# Substitutions in a nanobody designed against a tail fiber assembly protein

The nanobody covered a surface of the tail fiber assembly protein made of largely hydrophobic helices, edged by loops bearing polar and charged side chains. All structures and effects on binding here were predicted by a model, and none was measured.

Target sequence: MQYFQDSNGGRFWALDDDVIVRETPAGLEFFDPAGGQHETIPKTLVRVDSLPEPKPAVPQVVSRFQGREAMWQTEYKDRSLFEASEAIIRDSNTPAMYRRAWDELQEFKRDSEMLIAITNMLELTDEDLDKLFILAASIKV

Starting nanobody: QVQLVESGGGLVQAEGSLRLSCLVSGDSASLLSMGWYRQAPGKQREFVARIIFDDSTKYADSVRGRFTISKDNSKKTLYLQMGSLQPEDTAVYYCRLVFFGEYWGQGTQVTVSS

A model of the two together, with the target as the first chain:
């Protein structure tokens, strides 16, 4: 297989090894072995070594261990995300129910009120949370 | 019940200064994530400044260098020191607290005359 990506970070293409690729001043042109041009293939493609891995669905629930370990492994300024979250949870005015939930629940849910509140106070983005839950789901012991 | 009460607004000449205060009262809440927003007549409420649990701050570009946000945890009070005030700073200023919920004050009027 020959692999390409549109030059503006766009769509990926996979072409058979027998496709003839010619460089022209207008970009790449693609031909079948018999000489017919594949006119629907964009000239803006650039050769790449491989296709990207399929993006997994973002997990919404992980184990307590996975979630907390992913937070330990995630940087937040000059400390781990876990340590930053602990500062909020251990604040003397934090509602005791949320502190007990943090300490005792066996699941780490993205849509829980506790986690939403903590991550909002830390100003995490949806992208940050996506990365966190993807990392958490990959953690095995 | 958590309540936020702003004070310190008023009428001031251009290039003048004001210090706004926001007292957090009611049940136990900590000043872990707080900010100031403002709304001028006919405009949408806009971000001014915020301070979070590690005391890091952010400012809107329009006020950077002129306004300073700070807090006093022992007094449960958020401050906005406003300097070099201009007529375009005229607005109702609102205090916001995020602490396992979102709370807003009723606002304080700041009017800057030329």
């Amino acid at each position: 297989m020959q692999y390409f990506q549109d030059s503006n970070g766009g769509r990926f293409w996979a072409l058979d090894d027998d496709v003839i690729v010619r460089e022209t001043p207008a970009g790449l042109e693609f031909f079948d072995p018999a000489g017919g041009q594949h006119e629907t293939i964009p000239k803006t493609l650039v050769r790449v070594d491989s296709l990207p891995e399929p993006k997994p669905a973002v997990p919404q629930v992980v184990s307590r261990f996975q979630g907390r370990e992913a937070m330990w492994q995630t940087e937040y300024k000059d400390r781990s995300l876990f340590e930053a979250s602990e500062a909020i949870i251990r604040d003397s005015n934090t509602p005791a129910m949320y502190r007990r939930a943090w300490d005792e629940l066996q699941e780490f849910k993205r849509d829980s009120e506790m986690l939403i509140a903590i991550t909002n106070m830390l100003e995490l983005t949806d992208e940050d949370l996506d990365k966190l839950f993807i990392l958490a789901a990959s953690i095995k012991v | 019940q958590v309540q936020l009460v702003e004070s310190g607004g008023g009428l001031v000449q251009a290039e003048g200064s004001l210090r706004l205060s926001c007292l957090v009262s009611g049940d136990s809440a900590s000043l872990l994530s707080m900010g100031w927003y403002r709304q001028a007549p006919g405009k949408q409420r806009e971000f001014v400044a915020r301070i979070i649990f590690d005391d890091s701050t952010k400012y809107a570009d329009s006020v950077r260098g002129r306004f300073t946000i700070s807090k006093d945890n022992s007094k449960k009070t958020l401050y906005l020191q406003m300097g070099s005030l201009q007529p375009e700073d005229t607005a109702v200023y609102y205090c916001r607290l995020v602490f396992f919920g979102e709370y807003w004050g009723q606002g304080t009027q700041v009017t800057v005359s030329s």

Residues are numbered sequentially along each chain, without an antibody numbering scheme. Initially, CDR1 met the target's Asp91 and Asn93, CDR2 bridged Lys77 and Glu123, and CDR3 placed Phe100 in a hydrophobic pocket. Each variant was made from, and compared with, the best design so far.

## 1. S30E and I52L

S30E with I52L was predicted to weaken binding greatly. The binder's Ser30 had hydrogen-bonded to the target's Asp91 and Asn93, while Ile52 lay against Glu123. The variant could not be placed reliably, but a glutamate beside Asp91 may have replaced a hydrogen bond with charge repulsion.

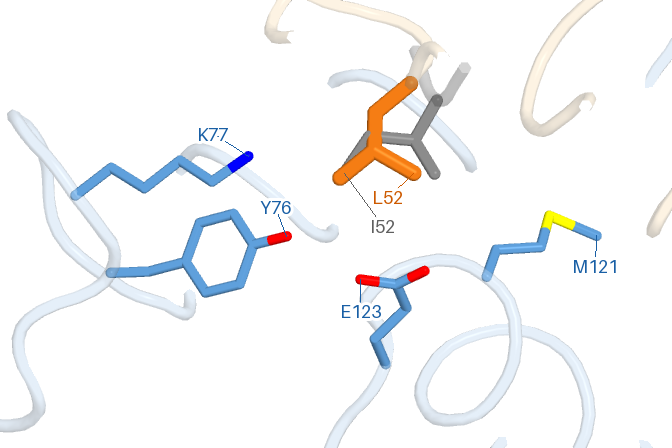
I52L near the target's Tyr76, Lys77, Met121 and Glu123, with the old side chain gray, the new one orange and target residues blue. In every panel, a dashed line is a polar contact in that particular model; the text goes by what most predictions agree on, which may be fewer bonds.

## 2. S28D and A29P

S28D and A29P were predicted to be tolerated. In CDR1, the backbone hydrogen bond to the target's Asn93 passed from Ala29 to Asp28, perhaps compensating for proline's lack of an amide hydrogen. The binder's Ser33 lost contact with Met121. With no clear gain, neither substitution was kept.

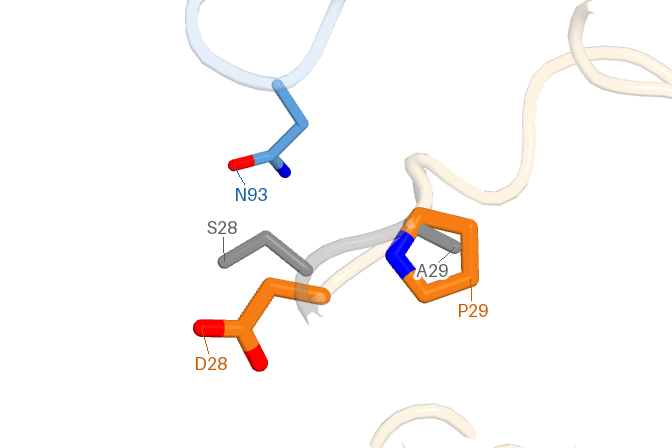
S28D and A29P beside the target's Asn93, with the old binder laid onto the new pose.

## 3. F53V, S56P, V98F and F100L

Predicted binding was much weaker with F53V, S56P, V98F and F100L, and the pose became uncertain. The binder's Phe100 had nestled among the target's Ile88, Thr94, Pro95, Tyr98, Ala117 and Met121, and Phe53 against Tyr76, Ala84, Ala87 and Leu122. Shrinking both may have left these surfaces poorly covered. However, proline also removed the hydroxyl that bonded to Lys77, and position 98 gained bulk near Met121.

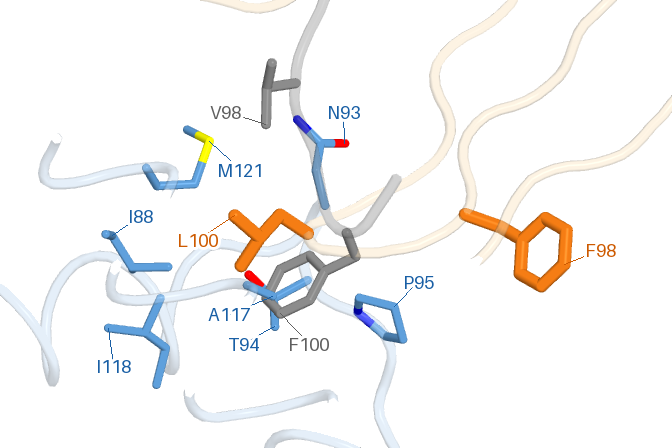
F100L and V98F near the target's Ile88, Pro95, Ala117 and Met121.

## 4. S28T and S30G

S28T and S30G brought a large predicted loss, with no dependable pose. The binder's Ser28 had only grazed the target's Asn93, so the likelier cause was glycine, which removed Ser30's hydrogen-bonding hydroxyl and may have loosened CDR1.

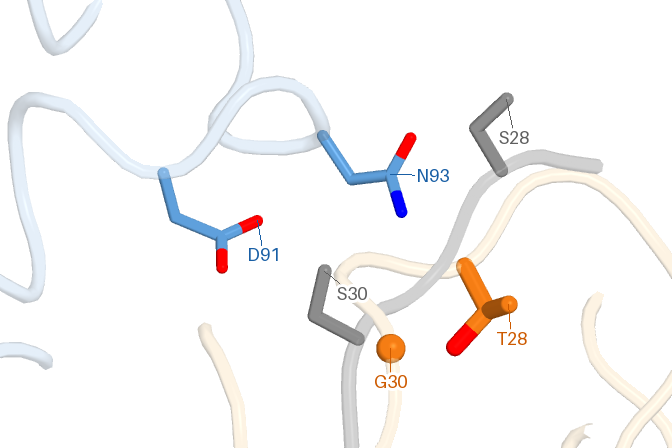
S30G and S28T near the target's Asp91 and Asn93, with the variant laid onto the earlier pose.

## 5. R50Y and F100T

The combination of R50Y and F100T was predicted to be severely damaging. Tyrosine could not reproduce Arg50's salt bridge with the target's Glu123, and threonine was probably too small and polar for Phe100's pocket. The model gave no trustworthy arrangement from which to apportion the loss.

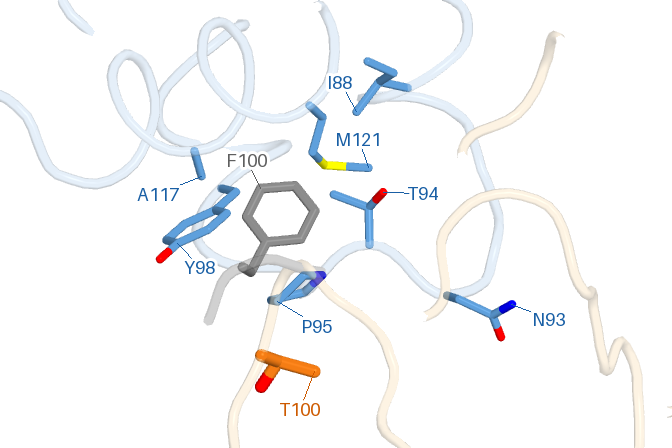
F100T among the target's Ile88, Pro95, Tyr98, Ala117 and Met121.

## 6. A29Q, S33H, F99W and F100L

A29Q, S33H, F99W and F100L together were expected to hurt binding. The larger residues at 29 and 99 replaced ones touching the target's Asn93, and histidine replaced a serine against Met121. The new contacts were uncertain, though leucine may again have underfilled the pocket.

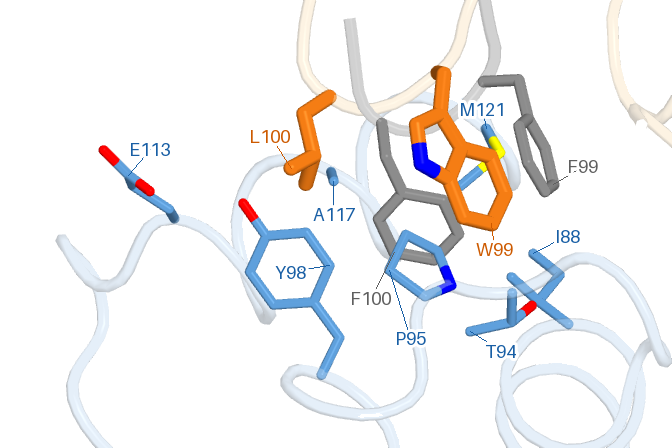
F100L and F99W near the target's Ile88, Thr94, Pro95 and Tyr98, with the variant laid onto the earlier pose.

## 7. R50T and F53Q

R50T and F53Q left predicted binding about unchanged. In CDR2, Thr50 hydrogen-bonded to the target's Glu123 in place of the salt bridge, while Gln53 bonded to the backbone of Ala84 and still touched Leu122. The binder's Asp54 lost its salt bridge with Lys77 and approached the like-charged Asp78, but its Lys58 gained a bond to the backbone of Asn8. The new polar contacts apparently offset the losses, and the starting design stood.

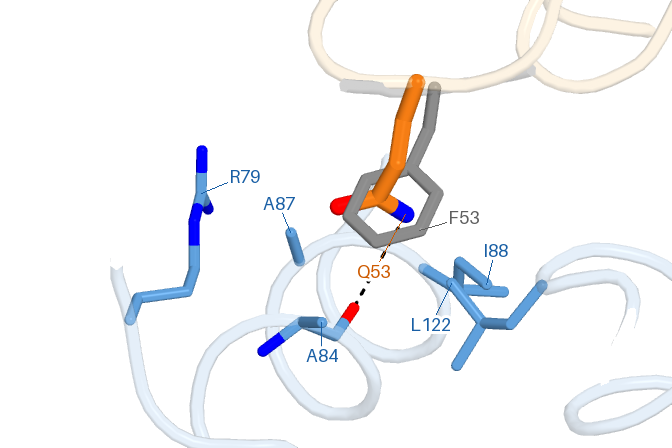
F53Q near the target's Ala84, Ala87 and Leu122, with the old binder laid onto the new pose.

## 8. A29V and G101S

A29V with G101S was predicted to strengthen binding, and became the best design so far. Val29 kept the backbone bond to the target's Asn93, while position 101 in CDR3 made no stable contact before or after. The binder's Ser33 and Phe100 even lost touch with Met121, so the contacts did not explain the gain.

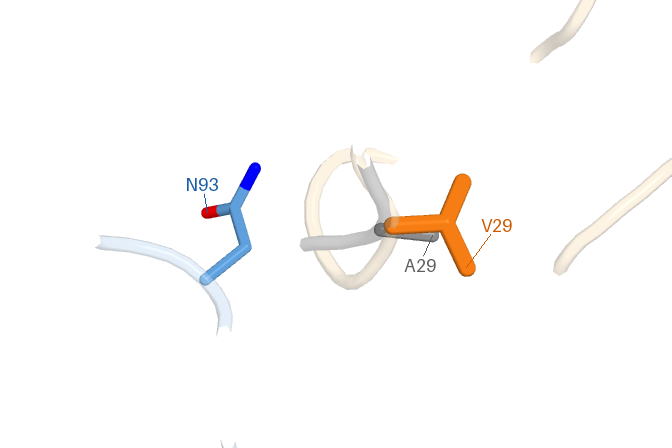
A29V beside the target's Asn93.

## 9. L32Y and F99R

L32Y and F99R were expected to hurt binding badly. The binder's Leu32 had rested against the target's Ile88, Asp91 and Met121, and Phe99 against Asp91, Asn93 and Thr94. No reliable pose emerged, but tyrosine may have crowded the first site, and arginine may have covered the second less well than a flat ring.

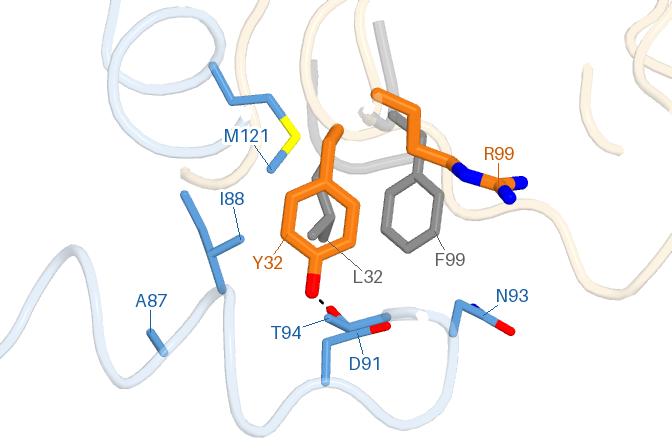
F99R and L32Y near the target's Ile88, Asp91, Asn93 and Met121.

## 10. D27Q, S28R, F53W and S56G

D27Q, S28R, F53W and S56G had little net effect on predicted binding and were not retained. Trp53 kept the phenylalanine's contacts and also reached the target's Arg79, possibly balancing the hydrogen bond to Lys77 lost with Ser56. In CDR1, Gln27 gave up a faint contact with Asn93, which Arg28 merely brushed.

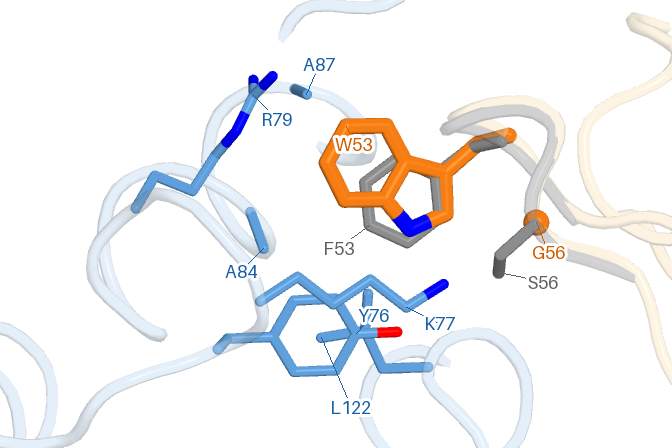
F53W and S56G near the target's Tyr76, Lys77, Arg79 and Leu122, with the old binder laid onto the new pose.

## 11. S28W, S33R, F53L and F100S

With S28W, S33R, F53L and F100S, predicted binding fell steeply and the binder's placement became doubtful. Serine probably left Phe100's hydrophobic pocket largely empty. Losing the ring at 53, or adding bulk at two CDR1 positions that had made little contact, could also have contributed.

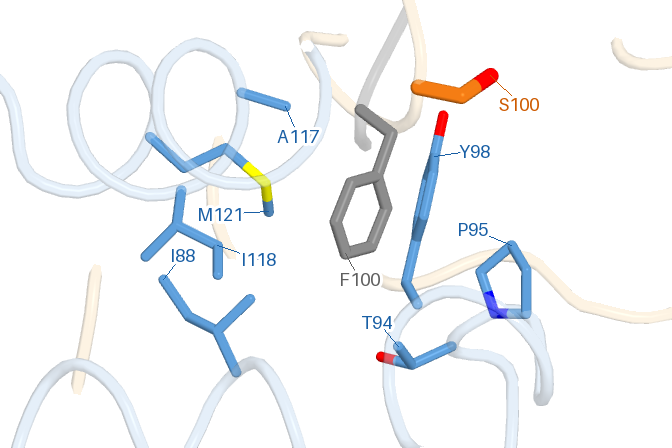
F100S among the target's Ile88, Pro95, Tyr98 and Ala117, with the variant laid onto the earlier pose.

## 12. D27F, S30T, S56D and F100Y

D27F, S30T, S56D and F100Y produced a large predicted loss. Several new contacts looked favorable: Phe27 lay against the target's Asn93, Asp56 formed a salt bridge with Lys77, and Tyr100 occupied the pocket and hydrogen-bonded to Thr94. However, Thr30 made neither of serine's hydrogen bonds, Val29 lost its bond to Asn93, and Leu32 left Asp91 and Met121. This disruption of CDR1 probably outweighed the additions.

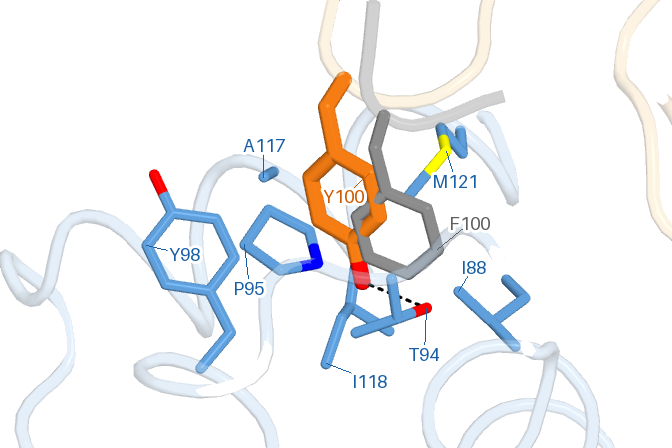
F100Y among the target's Ile88, Thr94, Pro95 and Tyr98, with the old binder laid onto the new pose.

## 13. S28N and I52L

S28N and I52L were predicted to be advantageous, and both were carried forward. Asn28, like serine, only skimmed the target's Asn93. Leu52 settled against Glu123, which isoleucine had only grazed in the preceding design, so its different branching may have fitted better. This also suggested that S30E had caused the first variant's loss.

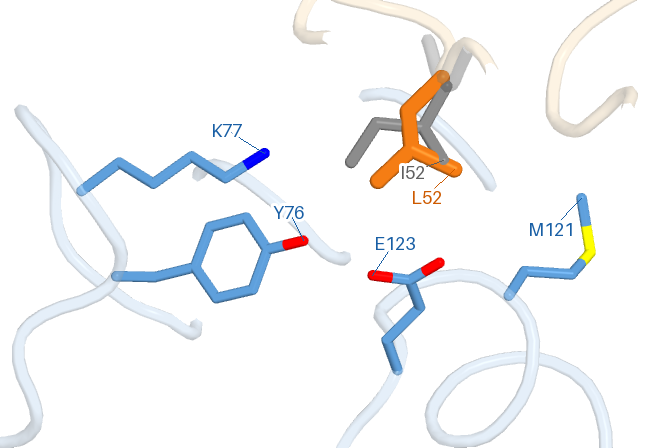
I52L near the target's Tyr76, Lys77, Met121 and Glu123, with the old binder laid onto the new pose.

## 14. S33A, F100W, S101G and E102D

Predicted binding was stronger with S33A, F100W, S101G and E102D, making this the best design so far. Trp100 kept the phenylalanine's contacts, extended to the target's Ile89, Met114 and Ile118, and hydrogen-bonded to Thr94. Whereas Glu102 had made no lasting contact, Asp102 paired backbones with the target's Glu39, lay against Pro42 and Lys43, and hydrogen-bonded to Lys43. The restored Gly101 may have helped CDR3 bend toward that loop. Ala33 stayed marginal to Met121, which Leu32 no longer touched. Fuller pocket filling and the new loop contacts were both plausible sources of the gain.

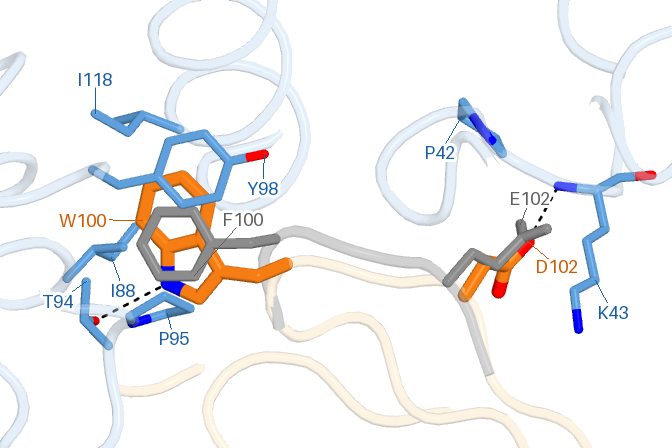
F100W and E102D with the target's Pro42, Lys43, Ile88, Thr94, Tyr98 and Ile118.

## 15. N28Y and Y103D

N28Y and Y103D were predicted to weaken binding sharply, leaving no credible pose. The binder's Asn28 and Tyr103 had made only glancing contact with the target's Asn93 and Glu39, respectively. Aspartate may have been repelled by Glu39, or tyrosine may have disturbed CDR1.

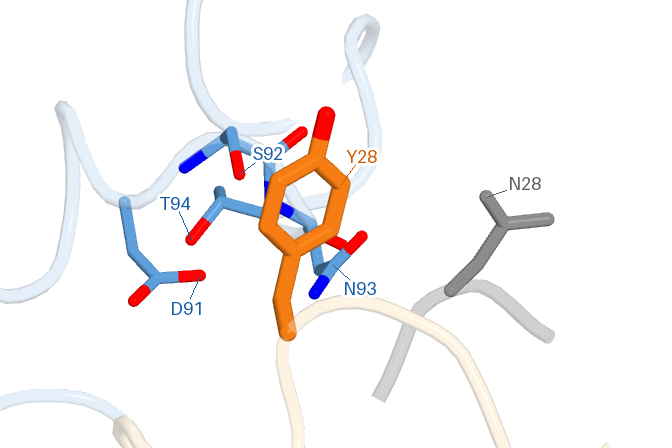
N28Y near the target's Asp91, Ser92, Asn93 and Thr94, with the variant laid onto the earlier pose.

## What the target wants from a binder

Variant 14 was the best overall, with a confidently modelled interface and far stronger predicted binding than the start. It carried S28N, A29V, S33A, I52L, F100W and E102D.

Final nanobody: QVQLVESGGGLVQAEGSLRLSCLVSGDNVSLLAMGWYRQAPGKQREFVARILFDDSTKYADSVRGRFTISKDNSKKTLYLQMGSLQPEDTAVYYCRLVFWGDYWGQGTQVTVSS

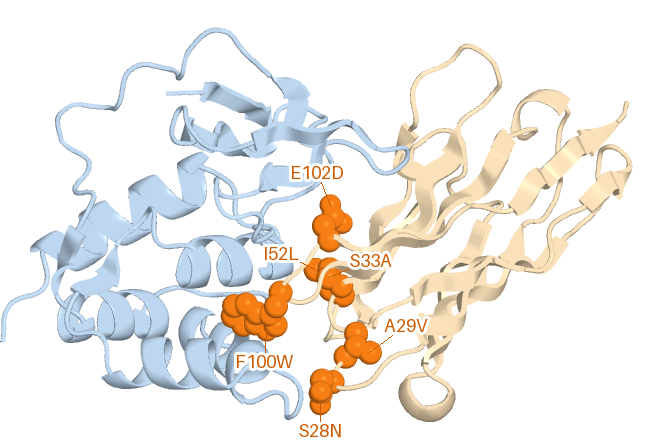
The final complex, with the target pale blue, the binder pale orange and side chains differing from the start as orange spheres.

The predictions favored a large aromatic residue, preferably tryptophan, at binder position 100, in the pocket around the target's Ile88, Tyr98 and Ile118. They also favored Ser30 for hydrogen bonds to Asp91 and Asn93, supported by hydrophobic Leu32 and Phe99, and a Gly101–Asp102 segment against the target's Glu39–Lys43 loop.

CDR2 appeared more adaptable. Arg50 and Leu52 suited the target's Glu123, Asp54 and Ser56 suited Lys77, and position 53 accommodated phenylalanine, tryptophan or glutamine.

Although no substitution was tested alone, the predictions argued against smaller residues at 100, any tested replacement of Ser30 and, more tentatively, aromatic residues at 28 or 32 and an acid at 103.